Student: The target is a TonB C-terminal domain-containing protein from Flavobacteriaceae, and its site poses a mixed chemical problem. Exposed tyrosines and phenylalanines need greasy cover, yet lysines and acidic residues sit among them and need polar or charged partners. The binder is a 91-residue helical miniprotein. These are the starting sequences.
Target: MRNLIYILIITIFFSCNKKSGELDLCGLGVLKPYYLTGLDYKGGMYAIKEKYKQEYIPVKKGKNSGIVKIRFDVNCKGETGNFEFETYNLNYESTTINNSIVNQTVLIARKLNNWIPGTDDDNESINSFKFLAIKVINGEIKEILPK
Starting binder: MKEVIDAIKSGNLTLKEFAEAVVELYKKNPLLIPKYWPELKSALEKIDPDFDLKNRKNAKEIVKLAKEAVGGDEELAYEVVDQLIFAQEVN

A model of the two together, with the target as the first chain:
């Protein structure tokens, strides 16, 4: 009984969280991490934080503290896709967090549409991957990282 | 795994050995990296107090060393270093 409940919860959770559409990666589809490509956002992290401030609705119930780590790809045109997430408690243990927090923070990340593509050593636009880590305490976003 | 953590705490690692230790933590459980970030930070500072993981040249060097530690698997090296930078940022 208990193992069937865990399997069902994991299956539902995974299905709800894998929302990426098919992203056209440029060239041969090689991805490099944002810290090697110089991937940026128009207005910097301030603009990203303002988007979250405007759209996120605090969640007062359930497990409402922890970290949502959101990973995604950004192609050479600045288009995003292949969103994935993981959730942790504040002691860096895998846990579940109220789905409203996860769904909102991932949805807001999907709406970010002012990416400046990363570049290679020849200044040609290339595919990058990046994470955002959303730290939530008592339903409120406290930090959006990297700073 | 105790031996890897003790080595990190010793403060006697080269940058190569640091990268190897981070790889070993990742292979066991990627969440050990943010969990042991204070020890990892201290070990890195003893190697080079000015080594900033956000510096593109330094990031390239640590990726290279992680790649060597994982037998040339570049994608795995990226995942390891991504977790290290995540650990730095959340602490």
């Amino acid at each position: 009984m208990r193992n069937l409940i865990y399997i069902l919860i994991i299956t539902i959770f995974f299905s709800c969280n894998k929302k990426s559409g098919e992203l056209d990666l440029c060239g041969l589809g090689v991805l490099k991490p944002y810290y090697l490509t110089g991937l940026d956002y128009k207005g910097g992290m301030y603009a990203i934080k303002e988007k979250y401030k405007q759209e996120y609705i605090p969640v007062k119930k359930g497990k409402n503290s922890g970290i949502v780590k959101i990973r995604f790809d950004v192609n050479c045109k600045g288009e995003t896709g292949n969103f994935e997430f993981e959730t942790y408690n504040l002691n860096y243990e895998s846990t579940t967090i109220n789905n409203s927090i996860v769904n909102q923070t991932v949805l807001i990340a999907r709406k970010l549409n002012n990416w400046i593509p990363g570049t290679d050593d020849d200044n040609e636009s290339i595919n990058s991957f990046k994470f955002l880590a959303i730290k939530v305490i008592n339903g409120e976003i406290k930090e959006i990282l990297p700073k | 795994m105790k031996e890897v953590i003790d080595a990190i705490k010793s403060g006697n690692l080269t940058l190569k050995e640091f990268a190897e230790a981070v790889v070993e933590l990742y292979k066991k459980n990627p969440l050990l990296i943010p969990k042991y970030w204070p020890e990892l930070k201290s070990a890195l500072e003893k190697i080079d107090p000015d080594f900033d993981l956000k510096n593109r040249k330094n990031a390239k060097e640590i990726v290279k060393l992680a790649k060597e530690a994982v037998g040339g698997d570049e994608e795995l090296a990226y995942e390891v270093v991504d977790q290290l930078i995540f650990a730095q940022e959340v602490n």

Tutor: Every structure here, and every verdict on binding, comes from computation; nothing has been measured at the bench. All changes are in the binder, and each step is compared with the working design, the best one so far. The binder's third, fourth and fifth helices face the target, and the fifth makes the most contacts.

Student: The first step is R56W/F86I, on the fourth and fifth helices. Does it damage binding?

Tutor: Arg56 reaches the target's Leu36 and Thr37 and hydrogen-bonds through its side chain to the backbone of Leu36 and Thr119. Phe86 sits among the target's Ile67, Lys69, Tyr88, Phe131 and Ala133. It does; predicted binding suffers badly, and the starting design stays. The model gives no trustworthy placement for either new residue, so new contacts can't be read. Losing a charge and an aromatic ring together may be the cause, but the two can't be separated.

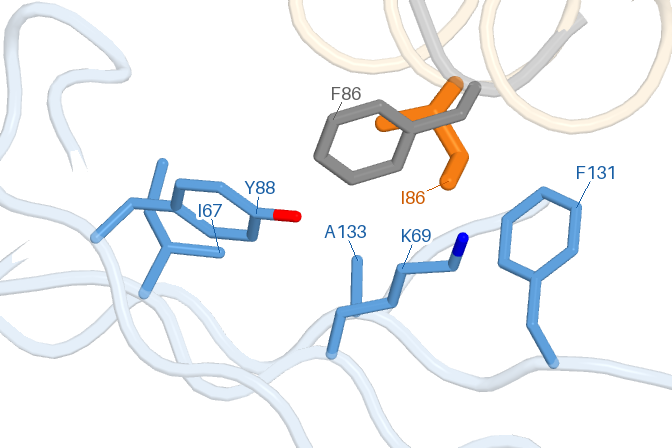
F86I beside the target's Ile67, Lys69, Tyr88, Phe131 and Ala133, with the old side chain gray, the new one orange and the target blue. Throughout, dashed lines are the polar contacts of just the one model drawn; the text counts only contacts that most of the models share.

Student: Next is I85V on the fifth helix. Helps, hurts, or neutral?

Tutor: Ile85 rests against the target's Tyr35 and Phe131. Helps, by prediction, so valine enters the working design. Val85 keeps both neighbours, while Val90 nearby loses a backbone hydrogen bond to the target's Tyr92. The contacts don't explain the gain; they show only that a slightly smaller greasy side chain still fits.

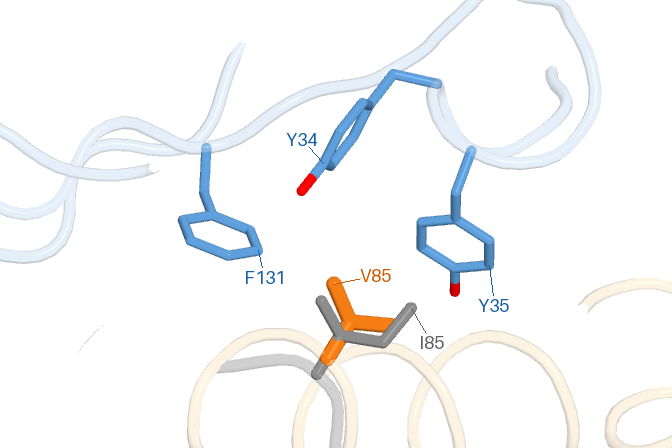
I85V near the target's Tyr34, Tyr35 and Phe131.

Student: Then L31H/F86W, on the third and fifth helices. Does it tighten or loosen the modelled complex?

Tutor: Leu31 touches the target's Tyr88 and Glu93; Phe86 touches Lys69, Tyr88, Phe131 and Ala133. It loosens the modelled complex, and the working design stands. His31 adds Tyr92, including a hydrogen bond to its backbone, and Trp86 adds Ile67 and Tyr92 but loses Ala133. Gln83 also loses its hydrogen bond to the target's Lys69. More contacts don't mean a better prediction here; perhaps tryptophan is too bulky for phenylalanine's place, though histidine may share the blame.

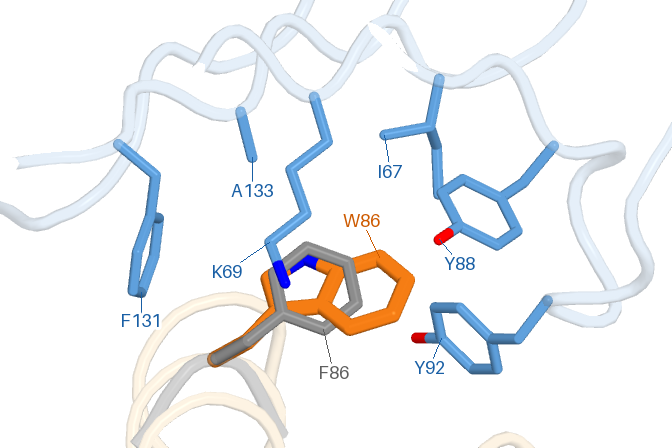
F86W among the target's Ile67, Lys69, Tyr88, Tyr92, Phe131 and Ala133.

Student: What about Y78M/E89I, both on the fifth helix? Does it harm binding?

Tutor: Tyr78 covers the target's Pro33, Leu36 and Phe129, and Glu89 lies against Pro146. It does; binding is predicted to be far weaker, and the pair is dropped. Met78 keeps only Pro33, whereas Ile89 gathers Phe131, Leu145 and Pro146. The likely cost is the tyrosine's broad ring, but this pair can't prove it.

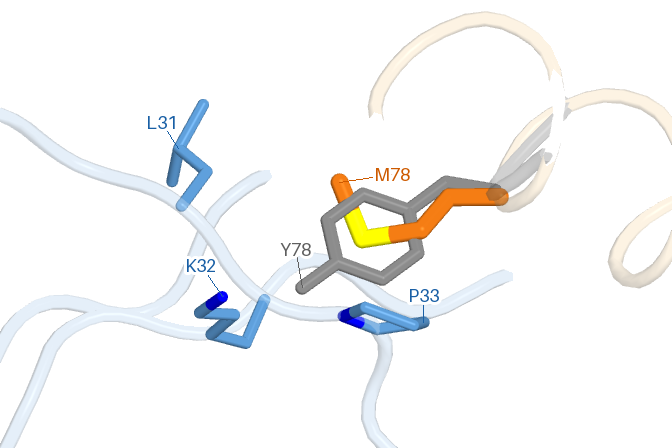
Y78M near the target's Leu31, Lys32 and Pro33, with the old binder laid onto the new pose.

Student: K35V is a single change on the third helix. Would you rate it as helping, hurting, or neutral?

Tutor: Lys35 has only faint contact with the target's Asn91, Tyr92 and Glu93. Hurts, according to the model, so lysine stays. Val35 grazes Asn91 and Tyr92 but no longer reaches Glu93. Losing a positive charge near that acidic residue is a plausible reason.

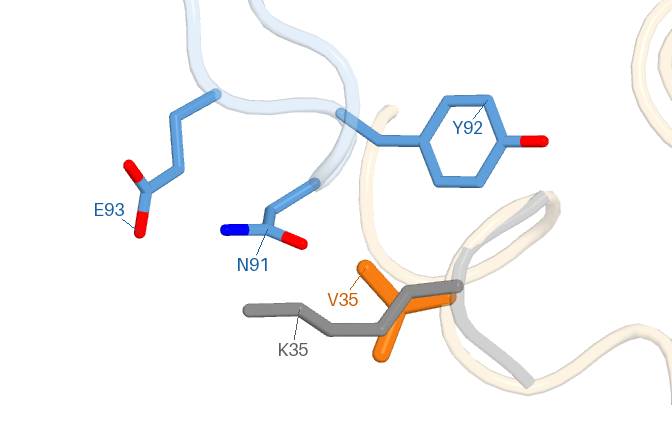
K35V near the target's Asn91, Tyr92 and Glu93.

Student: Now two tryptophans, K60W/Y78W, on the fourth and fifth helices. Is the modelled complex tighter or looser?

Tutor: Lys60 touches the target's Leu36 and forms a salt bridge with Asp121; Tyr78 covers Pro33, Leu36 and Phe129. Much looser, in the model, and neither change is kept. Trp60 holds Leu36 but can't make the salt bridge. Trp78 shifts towards Val30, Leu31, Lys32 and Pro33, gaining a backbone hydrogen bond to Tyr35 but leaving Leu36 and Phe129. Arg56 also loses its bond to Thr119. Lost charge and excess bulk both fit the result.

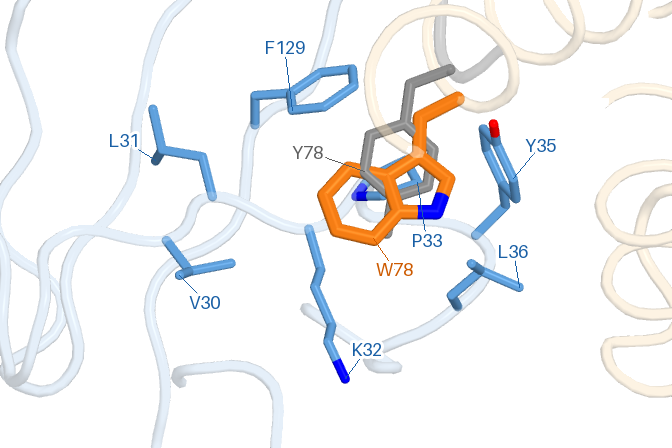
Y78W near the target's Val30, Leu31, Lys32, Pro33, Tyr35, Leu36 and Phe129.

Student: L31F/Y78F puts phenylalanine on the third and fifth helices. Does binding suffer?

Tutor: Leu31 touches the target's Tyr88 and Glu93, and Tyr78 still covers Pro33, Leu36 and Phe129. It does; predicted binding weakens, and the working design is unchanged. Phe31 swaps Glu93 for Ser94, and Phe78 loses Leu36, even though Val90 regains its backbone bond to Tyr92. Phe78 lacks tyrosine's hydroxyl, which may matter beside polar groups, but the change at 31 clouds that reading.

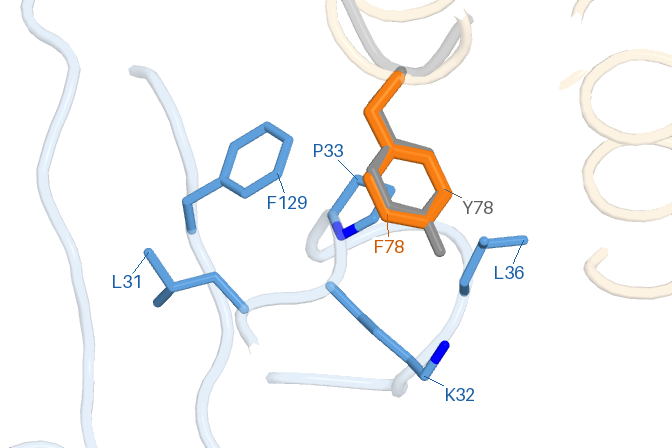
Y78F near the target's Leu31, Lys32, Pro33, Leu36 and Phe129.

Student: Next comes R56K/D82Q, on the fourth and fifth helices. Helpful, harmful, or neutral?

Tutor: Arg56 bonds to the backbone of the target's Leu36 and Thr119, touches Leu36 and Thr37, and pairs with Asp121. Asp82 forms a salt bridge with Lys69 and a backbone hydrogen bond to Tyr35. Helpful, by prediction, and both changes are carried forward. Lys56 keeps only its contact and hydrogen bond at Leu36, while Gln82 covers Tyr35, Phe129 and Phe131. Val63 now meets Tyr35, Glu79 meets Phe129, and Val90 bonds to Tyr92 through its backbone. An uncharged side chain may suit the aromatic patch better than aspartate, but the pair shares the credit.

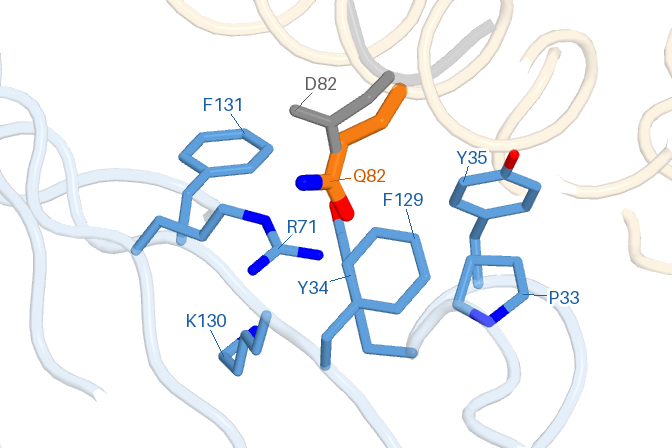
D82Q near the target's Pro33, Tyr34, Tyr35, Arg71, Phe129, Lys130 and Phe131.

Student: P34S/V90I alters the third helix and the end of the fifth. Does the modelled complex tighten or loosen?

Tutor: Pro34 and Val90 both touch the target's Tyr92; Val90 also touches Leu145 and bonds to Tyr92 through its backbone. It loosens sharply in the model, so both old residues remain. Ser34 still meets Tyr92, and Ile90 keeps its two neighbours but loses the backbone bond. That loss may contribute, yet the contacts don't account for so large a drop.

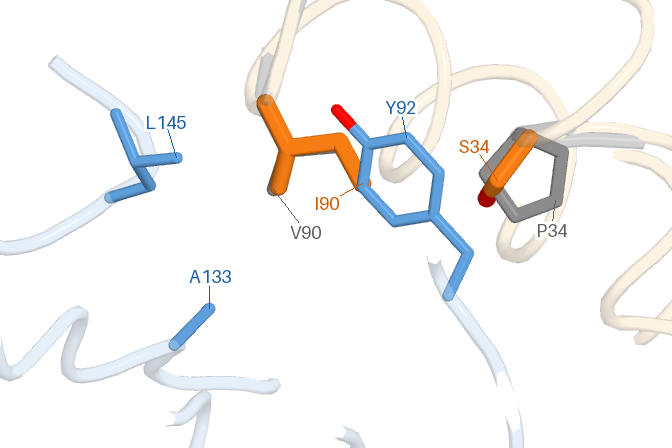
V90I and P34S near the target's Tyr92, Ala133 and Leu145.

Student: And K35M/E89M, on the third and fifth helices: does it damage binding?

Tutor: Lys35 grazes the target's Asn91, Tyr92 and Glu93. Glu89 touches Pro146 and hydrogen-bonds through its side chain to the backbone of Lys147. It does; the predicted loss is large, and the pair is rejected. Met35 has no steady contact. Met89 reaches Phe131, Leu145 and Pro146 but gives up the hydrogen bond, while Leu31 loses Glu93 and Ser94, and Pro34 loses Tyr92. Replacing two charged residues with greasy ones probably costs polar pairing, with the shares unknown.

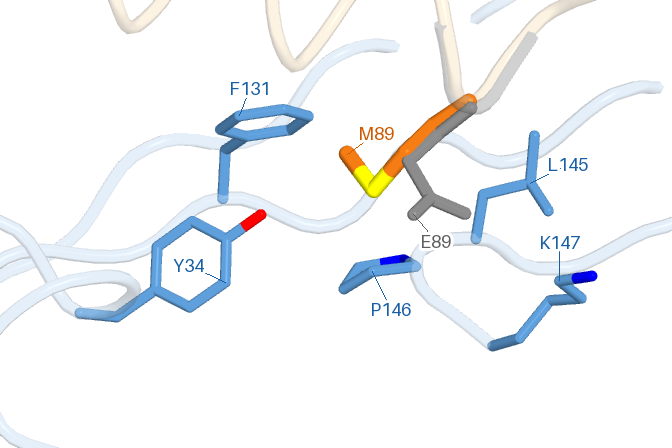
E89M near the target's Tyr34, Phe131, Leu145, Pro146 and Lys147.

Student: Y78V stands alone on the fifth helix. How does it rate: helps, hurts, or neutral?

Tutor: Tyr78 now hydrogen-bonds to the target's Lys32, covers Lys32, Pro33, Leu36 and Phe129, and bonds to Tyr35 through its backbone. Hurts, in the prediction, so tyrosine stays. Val78 keeps Pro33, Phe129 and the backbone bond but loses Lys32 and Leu36. With nothing else altered, the loss belongs to this position, and valine's smaller, nonpolar side chain is the likely reason.

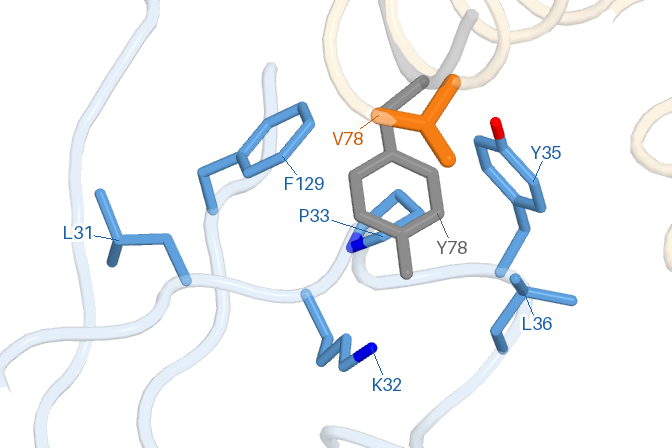
Y78V near the target's Leu31, Lys32, Pro33, Tyr35, Leu36 and Phe129.

Student: A59K/E89I changes the fourth and fifth helices. Tighter or looser?

Tutor: Ala59 touches the target's Tyr35; Glu89 touches Pro146 and bonds to the backbone of Lys147. Looser, in the model, and the working design stays put. Lys59 still meets Tyr35, and Ile89 meets Leu145 and Pro146 without the hydrogen bond. Losing that polar link is a reasonable suspect, though Lys59 may also contribute.

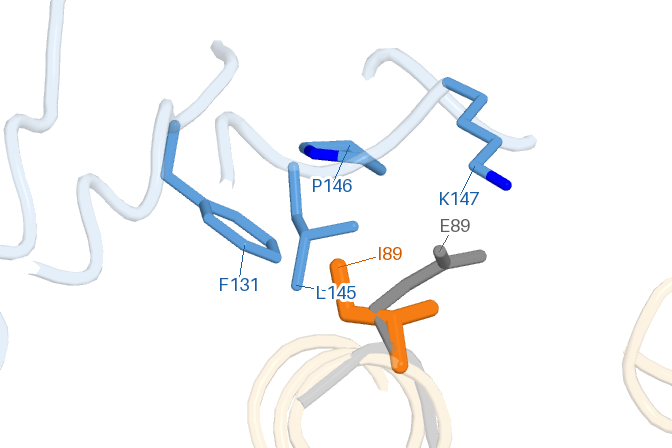
E89I near the target's Phe131, Leu145, Pro146 and Lys147.

Student: M1P/V85I alters the loop at the start of the chain and returns position 85 to isoleucine. Does that harm binding?

Tutor: Met1 has no steady target contact, and Val85 touches the target's Tyr35. It doesn't; predicted binding improves, and both changes join the working design. Pro1 still touches nothing, and Ile85 meets Tyr35 as valine did. The contacts don't explain the gain, nor show which change earns it.

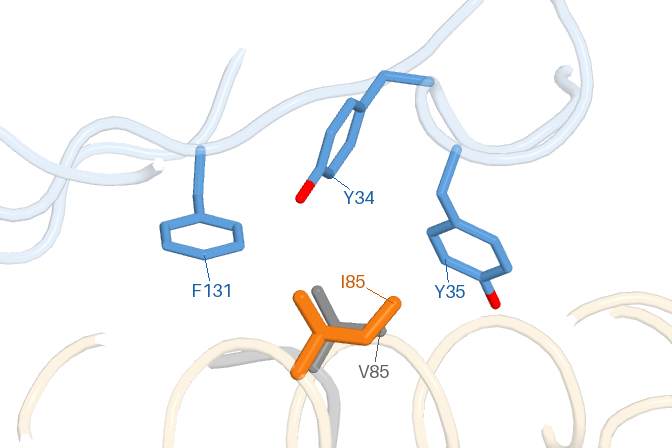
V85I near the target's Tyr34, Tyr35 and Phe131.

Student: E24A/K27E sits on the second helix. Helps, hurts, or neutral?

Tutor: Neither Glu24 nor Lys27 steadily touches the target. Neutral, by prediction, and the working design is kept. Ala24 and Glu27 don't touch it either, which fits a surface facing away from the site.

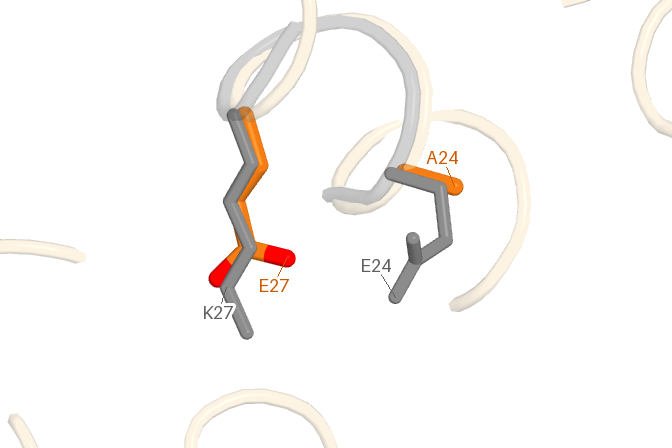
E24A and K27E on the binder, with no target residue close enough to be drawn.

Student: E45K/Q83D falls on the third and fifth helices. Does it tighten or loosen the complex?

Tutor: Glu45 has no steady target contact, while Gln83 hydrogen-bonds to the target's Lys69. Neither; the modelled complex holds about as well, and the working design stays. Lys45 remains clear of the target, and Asp83 forms a salt bridge with Lys69, while Gln82 loses Tyr35. Either side chain at 83 can pair with the lysine, which may be why little changes.

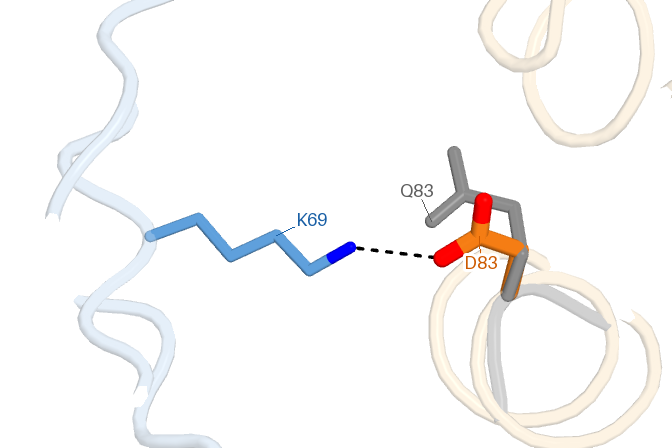
Q83D near the target's Lys69.

Student: Then K56E/I85G, on the fourth and fifth helices. Is binding damaged?

Tutor: Lys56 touches the target's Leu36 and hydrogen-bonds to its backbone; Ile85 covers Tyr35. It is; predicted binding drops steeply, and neither change is adopted. Glu56 keeps Leu36 without the hydrogen bond, and Gly85 touches nothing. Gln82 loses Tyr35, and Val90 loses a backbone bond to Lys135. Glycine has no side chain to cover the tyrosine, a likely part of the cost, but the charge reversal at 56 may matter too.

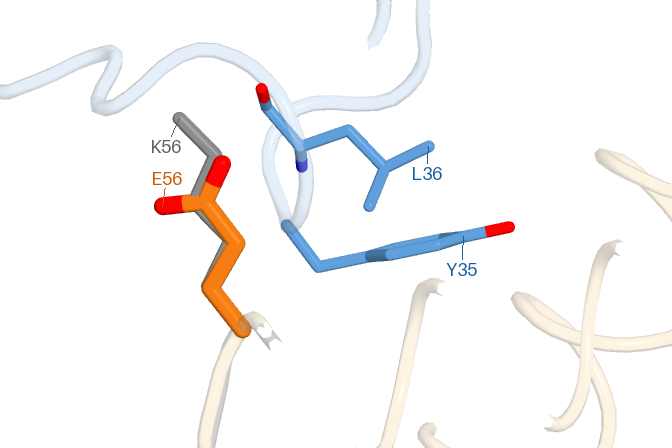
K56E near the target's Tyr35 and Leu36.

Student: Which design comes out best?

Tutor: The one carrying M1P, R56K and D82Q, with isoleucine back at position 85. It is predicted to bind far better than the start.
Final binder: PKEVIDAIKSGNLTLKEFAEAVVELYKKNPLLIPKYWPELKSALEKIDPDFDLKNKKNAKEIVKLAKEAVGGDEELAYEVVQQLIFAQEVN

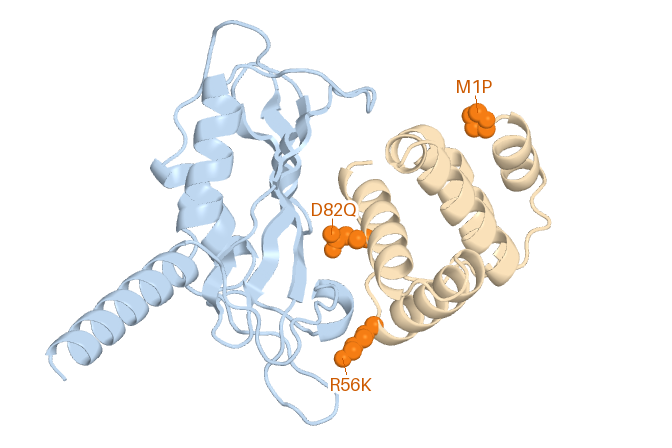
The whole final complex, with the target pale blue, the binder pale orange and the side chains that differ from the start as orange spheres.

Student: So what does this target want from a binder?

Tutor: The predictions favor a fifth helix that mixes greasy and polar side chains. Position 78 wants tyrosine, which covers Pro33, Leu36 and Phe129 and bonds to Lys32; valine alone is worse, and methionine, tryptophan and phenylalanine fare poorly in pairs. Position 85 wants a branched greasy residue against Tyr35: valine and isoleucine both serve, while glycine appears only in a failed pair. Phenylalanine is the safest choice at 86, though its replacements were never tested alone.

Polar partners matter as well. Position 83 can pair with Lys69 as glutamine or aspartate, and glutamine at 82 suits the aromatic patch in a pair that helps. Glutamate at 89 looks worth keeping for its bond at Lys147, since greasy replacements accompany losses every time, but never alone. At 56, lysine works beside Leu36, while tryptophan and glutamate appear only in failing pairs. On the third helix, Lys35 is better kept than valine despite its faint contacts, and Leu31 and Pro34 are best left alone until single changes test them. Above all, avoid trading a charged or hydrogen-bonding side chain for a greasy one just to gain contacts: in these predictions, more contact often comes with weaker binding.